Student: The target is a cupin domain protein from the Terrabacteria group.

Target sequence: MTGMSPAAGYRPTGSPTRFRDHGKRPYVVDIHEAAIANPNFRTAIWTGEYLQVTLMSINPGDEIGLEIHPDTDQFLRIEQGCGIVEMGRRPEQPEYIRQIGEDDAIMIPAGYYHNLTNTGHVPIKLYSIYAPPHHPRGTVHRTQEEAMEAEEHH

Starting minibinder sequence: NDEERNERFRARMRNKGASEEQIEIMVEVLDRIFELKKELKEVNEDGDDPERFDELREEKIAANRELRILMLEAQQ

In silico complex, binder last:
């Protein structure tokens, strides 16, 4: 079975190194394994001057949430799960809709409204790169609700 | 709890200048979103009604888009 089942009982001890923001220092990580193990909606793991890497987990039937980054390009790589990505220049209706799954990369230009929805029955696990950085260094959003509240700052 | 979430949302929207009328409309949509999340979780855990799962998912996506648009309009 090439799919992934979360290992029962696994728990990183102390302050898990791969779930801390290591930005502005050299860092190497098995990012697939980190994305799979990430329990949070969003975990920033490396925030530099020019790019930011986050891990995300999106529960079945949930979504990232419609948003726009006027000055930041975003890259997403799907490590587990399947869904639909929507992009467009207006919030009312997407112009670009694609099904996505494992190993797909999604490029979202700055200034596009976008959303990713989990259409499957297991969490989507992914990592995302913002260029330039978008979230504060060390950001952790345990839930989508926390992420939405944080975005009130625009 | 739901009421605490709604009160935090109301406060944030007031700080952004939304009218009380706009806020009440947005809160109704927010309540519907959270009910849909609850139902989706239950249907997914049961695993035997994929058509219902798809319906709830589409409904929640539409509600979230509606809320985002209402919030953008309130900032005008």
């Amino acid at each position: 079975m090439t799919g992934m089942s979360p290992a029962a009982g696994y728990r990183p001890t102390g302050s898990p190194t791969r779930f801390r923001d290591h930005g502005k220092r050299p860092y190497v990580v098995d990012i697939h394994e980190a994305a799979i193990a990430n329990p949070n909606f969003r975990t920033a793991i490396w925030t530099g001057e020019y790019l930011q890497v986050t891990l995300m987990s999106i529960n079945p039937g949930d979504e990232i949430g419609l948003e726009i980054h006027p000055d930041t390009d975003q890259f997403l790589r799907i490590e587990q799960g399947c869904g639909i990505v929507e992009m467009g220049r207006r919030p009312e209706q997407p112009e670009y809709i694609r099904q996505i799954g494992e190993d797909d990369a999604i490029m979202i230009p700055a200034g596009y409204y976008h959303n990713l929805t989990n259409t499957g029955h297991v969490p989507i696990k992914l990592y995302s790169i913002y260029a330039p950085p978008h979230h504060p260094r060390g950001t952790v959003h345990r839930t989508q609700e926390e992420a939405m509240e944080a975005e009130e700052h625009h | 709890n739901d009421e605490e979430r709604n009160e935090r949302f109301r406060a944030r929207m007031r700080n952004k200048g939304a009218s009380e009328e706009q806020i009440e409309i947005m809160v109704e949509v927010l309540d519907r979103i959270f009910e849909l999340k609850k139902e989706l979780k239950e249907v997914n855990e049961d695993g035997d009604d994929p058509e219902r799962f798809d319906e709830l998912r589409e409904e929640k996506i539409a509600a979230n888009r509606e809320l985002r648009i209402l919030m953008l309009e309130a900032q005008q």

Every structure here, and every gain, loss or tie in binding, is computed rather than measured.

In the starting binder, Arg57 rests against the target's Gly61, Thr117 and Thr119, while Lys60 hydrogen-bonds to the Gly61 backbone and forms a salt bridge with target Asp62. Would R57K/K60E disrupt binding?

Tutor: Yes, predicted binding is severely disrupted, and no reliable bound arrangement emerges. A glutamate at binder position 60 may repel target Asp62, though that cannot be separated from the loss of Arg57. The starting design remains the baseline.

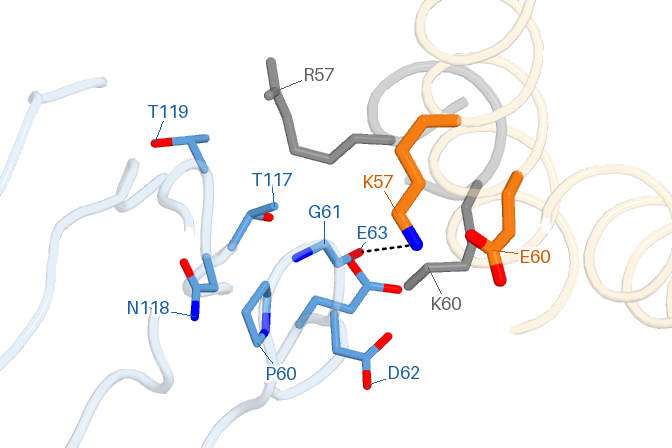
R57K/K60E near target Gly61, Asp62, Thr117 and Thr119, with old side chains gray, new ones orange and target residues blue. The close-ups each come from a single predicted structure, whose polar contacts are dashed; the description keeps to bonds found in a majority of the models.

Student: The binder's Arg5, in helix 1, and Met71, in helix 3, make no lasting target contact. Give me a call on R5M/M71K: keep, cut, or indifferent?

Tutor: Keep; predicted binding improves, and this becomes the baseline. Met5 lies against target Glu145, and Lys71 pairs with target Glu152. The binder also shifts, so its Asp54 and Arg57 hydrogen-bond to target His121 in place of Asn44. The new charge pair plausibly helps, but either substitution could be responsible.

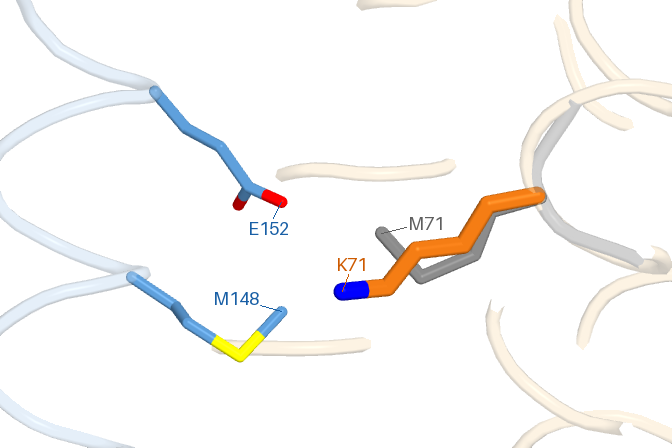
M71K beside target Met148 and Glu152.

Student: Neither Asp48, in a binder loop, nor Leu56, in helix 3, holds onto the target. How does D48N/L56V compare with the baseline?

Tutor: It is predicted to underperform, so the baseline stays. The new residues make no steady contact either, but the binder moves and its Asp54 and Arg57 lose their bonds to target His121. The effect may be indirect, perhaps because valine suits a helix less well than leucine.

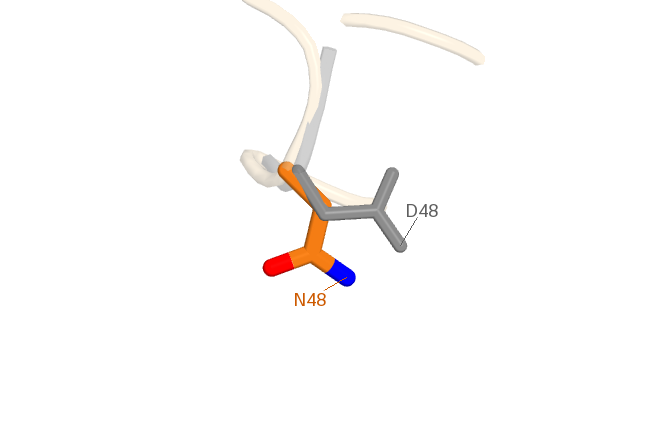
D48N, with no target residue near enough to draw.

Student: Binder Met5 touches target Glu145, and Lys71 pairs with target Glu152. How would binding shift with M5R/K71E?

Tutor: It is expected to weaken, so both substitutions are dropped. Arg5 still touches Glu145, but Glu71 has no partner, and the binder repositions. Losing the salt bridge and bringing an acid toward an acidic target helix is a likely cause, although this pair does not isolate it.

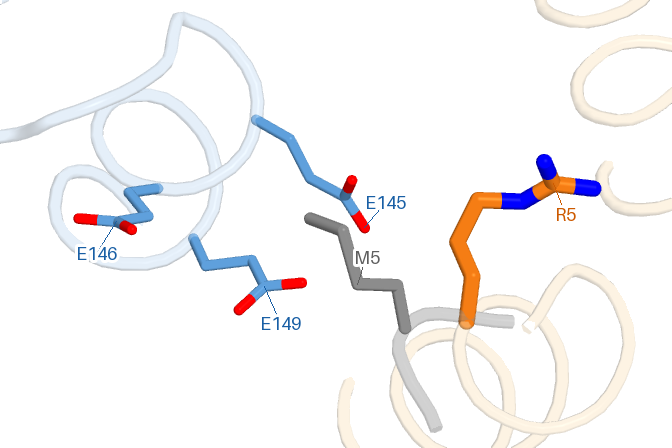
M5R near target Glu145, Glu146 and Glu149.

Student: Binder Lys60 now hydrogen-bonds to the target's Pro60 backbone, lies against Gly61 and Asp62, and forms a salt bridge with the latter. Should K60L be considered a gain-of-binding variant?

Tutor: Yes, it gains predicted binding and becomes the baseline. Leu60 keeps only the Gly61 contact, while binder Lys37 takes over Asp62 and binder Leu72 reaches target Leu66. Leucine may cover this glycine without the cost of partly burying a charge, while the aspartate still has a partner.

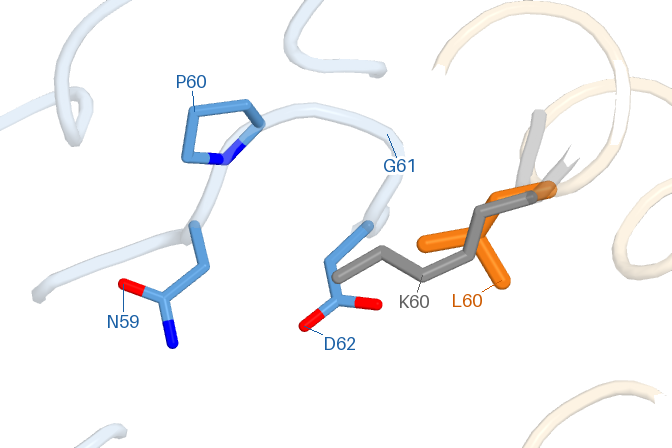
K60L beside target Pro60, Gly61 and Asp62.

Student: Binder Phe34, in helix 2, grazes target Glu145, and Ile61, in helix 3, sits against target Gly61, Thr117 and Thr119. Would F34L/I61R disrupt binding?

Tutor: Yes, modelled binding falls, and the baseline stands. Leu34 contacts Glu145, and Arg61 trades the isoleucine's packing for a salt bridge with target Glu86. Binder Asp54 and Arg57 also lose their bonds to target His121. The threonine patch may prefer a compact hydrophobic residue, though Leu34 could contribute to the loss.

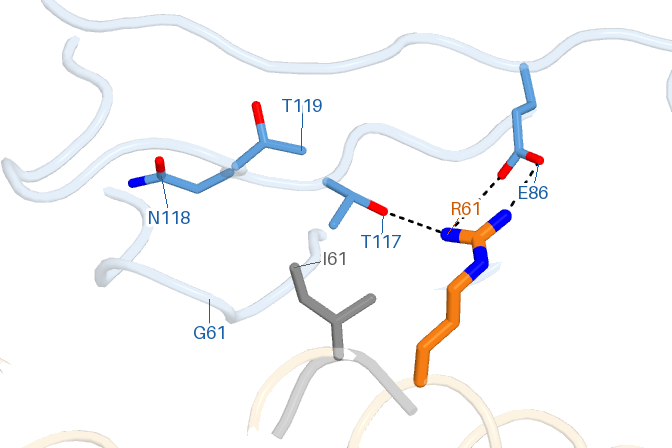
I61R among target Gly61, Glu86, Thr117 and Thr119.

Student: Binder Arg8, in helix 1, pairs with target Glu149, while Leu30, in helix 2, has no consistent contact. Is R8N/L30R keep, cut, or indifferent?

Tutor: Indifferent; predicted binding is about flat, and the baseline is unchanged. Asn8 gives up the salt bridge, and Arg30 only brushes target Glu145. Either that bridge matters little or the substitutions offset each other.

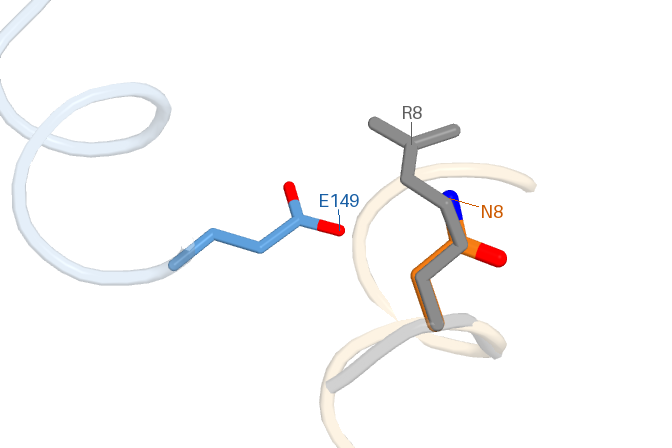
R8N near target Glu149.

Student: Binder Arg12, in helix 1, bridges to the target's Glu149 and Glu152 and touches His153. Binder Asn64, in helix 3, hydrogen-bonds to the target's Gly61 backbone and touches Glu63. Evaluate R12S/N64S against the baseline.

Tutor: It is predicted to underperform badly and is discarded. No dependable complex forms in the model. Serine is probably too short for either job and lacks arginine's charge, but which loss matters more is unclear.

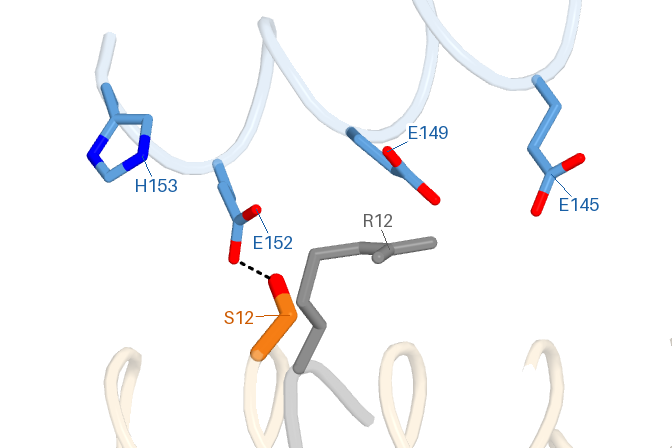
R12S near target Glu149, Glu152 and His153.

Student: With binder Arg12 on those glutamates and Ile61 on target Gly61, Thr117 and Thr119, how would binding shift under R12H/I61N?

Tutor: It would weaken sharply, by the predictions, so the baseline holds. The binder's placement becomes uncertain. Histidine is shorter than arginine and mostly uncharged, and asparagine is polar, so the pair may undermine two separate patches at once.

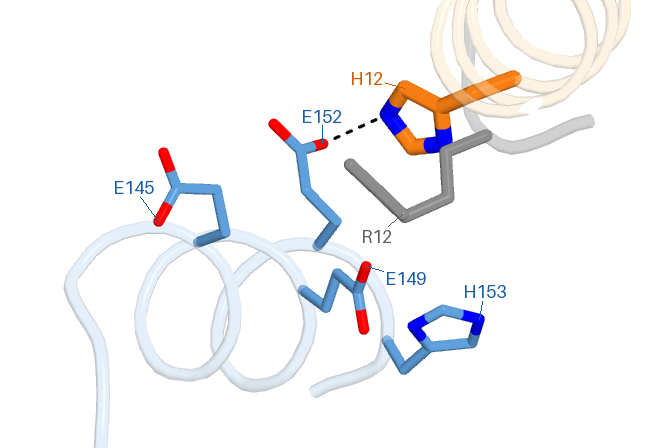
R12H beside target Glu145, Glu149, Glu152 and His153.

Student: Binder Lys37, in helix 2, pairs with target Asp62, and Leu60 covers target Gly61. Is K37N/L60F a gain-of-binding variant?

Tutor: No, it suffers a large predicted loss and is set aside. There is no trustworthy pose to read contacts from. Asparagine removes the charge facing Asp62, and phenylalanine may be too bulky so close to the target's backbone.

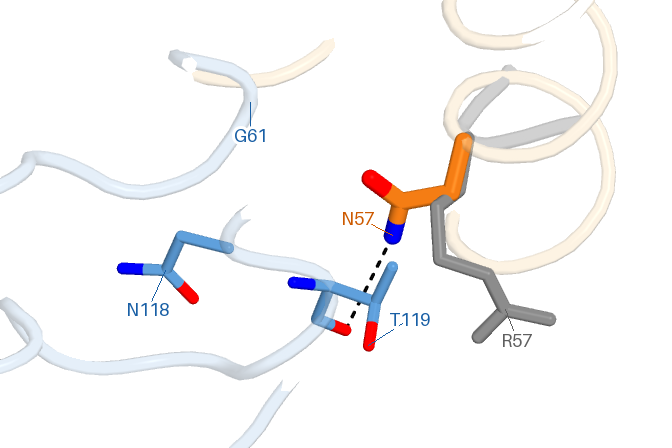
R57N near target Gly61, Asn118 and Thr119.

Student: Binder Arg57 touches target Pro60 and Thr119 and bonds to His121, while binder Leu72 rests on target Leu66 and Pro91. What about R57N/L72Y, which comes just before that variant, from the same baseline?

Tutor: It loses predicted binding and is not kept. Asn57 touches Thr119 and hydrogen-bonds to its backbone, but leaves Pro60 and His121, and Tyr72 keeps only Pro91. Binder Phe53 and Ile61 also lose some packing, suggesting a poorer fit along helix 3.

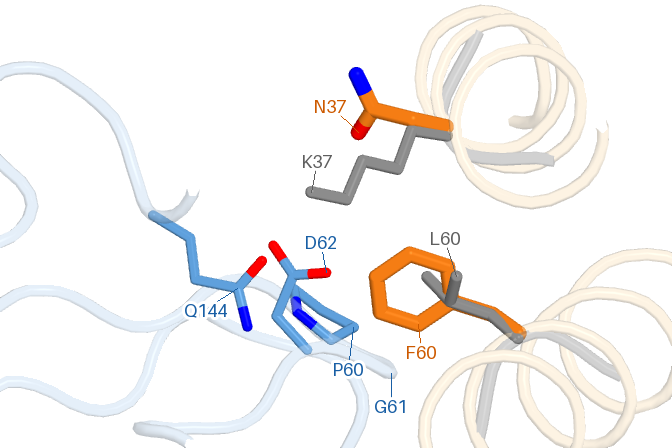
K37N/L60F near target Pro60, Gly61, Asp62 and Gln144.

Student: Binder Leu40, in helix 2, skims target Pro60, and Phe53, in helix 3, lies against target Pro60 and His121. Keep, cut, or indifferent on L40Y/F53V?

Tutor: Cut; computed binding worsens. Tyr40 reaches Pro60, but Val53 has no stable contact, and binder Arg57 comes off target Thr119. The tyrosine apparently cannot make up for the ring lost at position 53, though it might also carry a cost of its own.

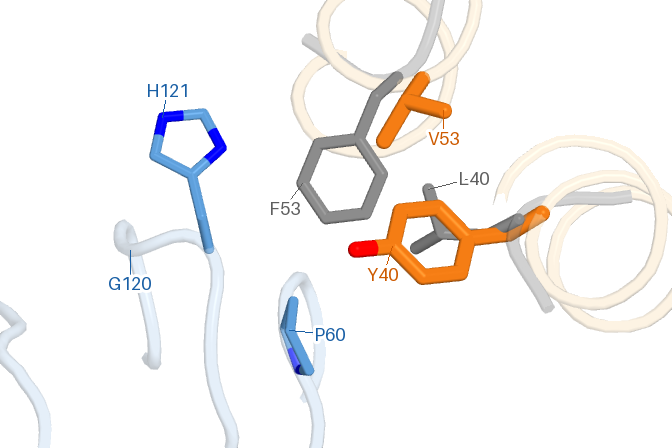
L40Y/F53V near target Pro60, Gly120 and His121.

Student: Binder Leu40 lightly touches target Pro60, and Leu60 sits on target Gly61. How does L40E/L60F compare with the baseline?

Tutor: It is predicted to fall far short, with no convincing docked position, and is dropped. Both variants containing Phe60 fare this way, which suggests crowding, although neither tests it alone. Glu40 also adds negative charge near a loop that is already acidic.

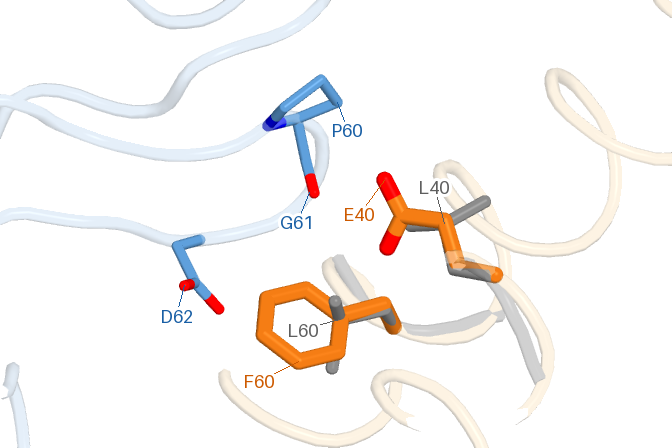
L40E/L60F beside target Pro60, Gly61 and Asp62.

Student: Binder Asn64 bonds to the target's Gly61 backbone and touches Glu63, and neighboring Arg65 pairs with target Glu86. How would binding shift with N64K/R65K?

Tutor: It is expected to weaken greatly, so neither is kept. The model finds no settled complex. Positive charge alone is apparently insufficient: lysine may be too long to replace the asparagine, or unable to reproduce arginine's geometry against Glu86.

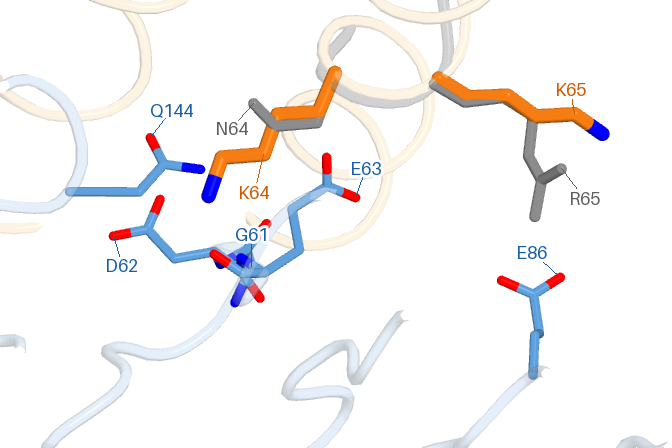
N64K/R65K near target Gly61, Glu63 and Glu86.

Student: Binder Lys37 pairs with target Asp62, and Arg57 contacts target Pro60, Thr119 and His121. Does K37R/R57F count as a gain-of-binding variant?

Tutor: No, predicted binding drops steeply, leaving no reliable pose, and the baseline stays. Phenylalanine cannot supply the hydrogen bond to His121. Every variant replacing Arg57 fares worse, which points toward that residue, but each carries a second substitution.

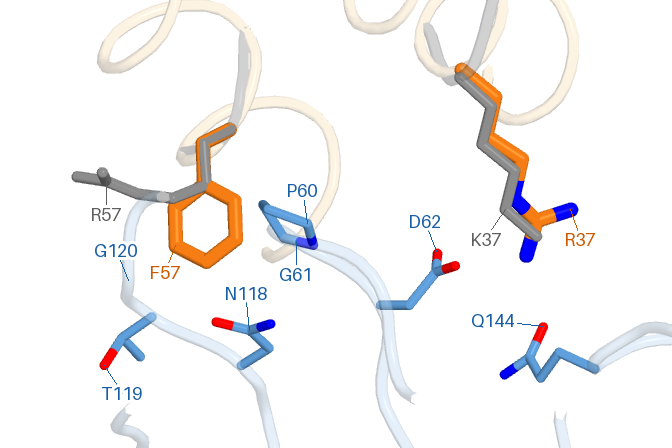
K37R/R57F near target Pro60, Asp62, Thr119 and Gln144.

Student: In the binder's helix 1, Glu7 has no regular target contact and Met13 just reaches target Glu152. Would E7N/M13W disrupt binding?

Tutor: No, it enhances predicted binding and becomes the baseline. Trp13 both lies against Glu152 and hydrogen-bonds to it, while Asn7 stays out of contact. The indole's broad face and NH donor offer a plausible reason, though removing Glu7's charge could also help against this acidic surface.

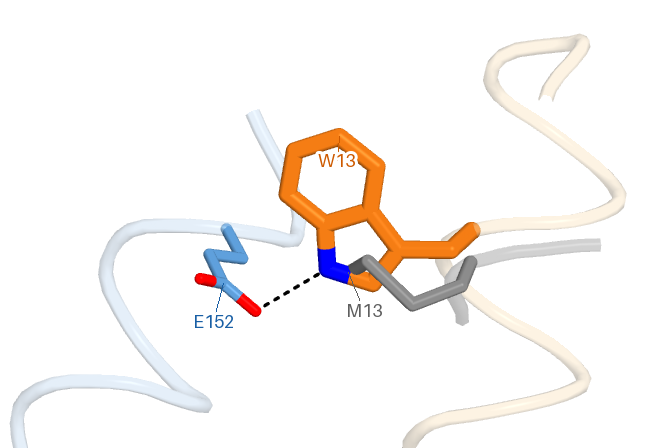
M13W beside target Glu152.

Student: Asp2 and Gln75, near the binder's two ends, make no persistent target contact. What is your call on D2A/Q75S: keep, cut, or indifferent?

Tutor: Cut; predicted binding is far worse. Ala2 and Ser75 do not engage the target either, so the contacts leave this result unexplained.

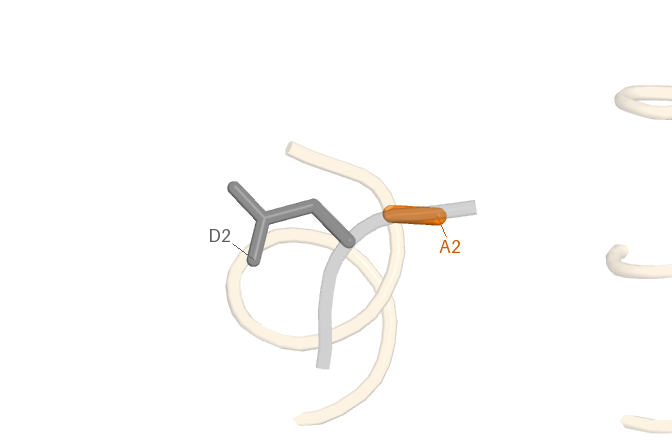
D2A, with no target residue close enough to show.

Student: Binder Leu30 now grazes target Met148, and Glu58, in helix 3, has no steady partner on the target. Evaluate L30R/E58D against the baseline.

Tutor: It is predicted to outperform the baseline, and both substitutions are kept. Arg30 forms a salt bridge with target Glu145, while Asp58 remains unengaged. The bridge is a plausible cause, since Arg30 only brushes Glu145 in the neutral R8N/L30R variant, but a contribution from Asp58 cannot be excluded.

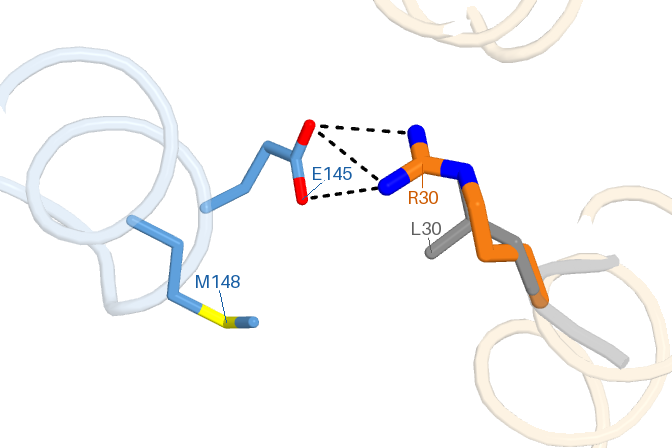
L30R near target Glu145 and Met148.

Student: Which design comes out best overall?

Tutor: That last one, which carries R5M/E7N/M13W/L30R/E58D/K60L/M71K. It is predicted to bind far better than the start, with a confidently modelled interface.

Final sequence: NDEEMNNRFRARWRNKGASEEQIEIMVEVRDRIFELKKELKEVNEDGDDPERFDELRDELIAANRELRILKLEAQQ

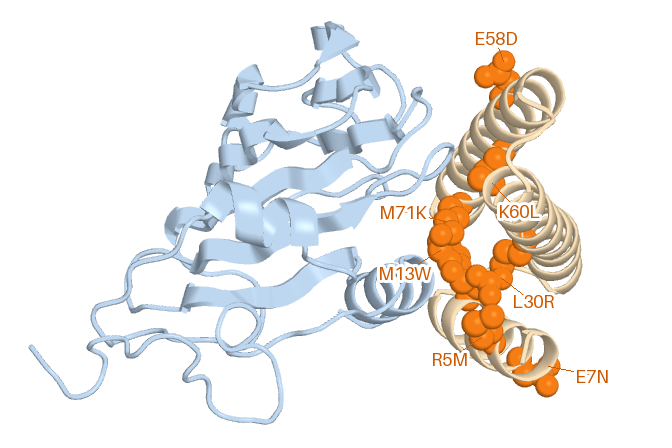
The whole final complex, with the target pale blue, the binder pale orange and side chains that differ from the start as orange spheres.

Student: What does this target want from a binder?

Tutor: The predictions favor positive side chains facing its acidic residues. Binder Arg8, Arg12, Arg30 and Lys71 meet the target helix bearing Glu145, Glu149 and Glu152, where binder Trp13 and Lys16 add packing and hydrogen bonds. Binder Lys37, Arg65 and Arg68 cover target Asp62, Glu63 and Glu86.

Along the binder's helix 3, they favor a close fit: aromatic Phe53 and long Arg57 at target Pro60 and His121, aliphatic Leu60 and Ile61 over target Gly61 and the nearby threonines, Asn64 bonding to the target backbone, and Leu72 on target Leu66 and Pro91.

They disfavor acids at binder positions 40, 60 and 71, phenylalanine at 60, and replacing Arg12, Phe53, Arg57, Ile61 or Asn64. Only K60L is tested alone, so the other preferences are inferred from paired substitutions and modelled contacts.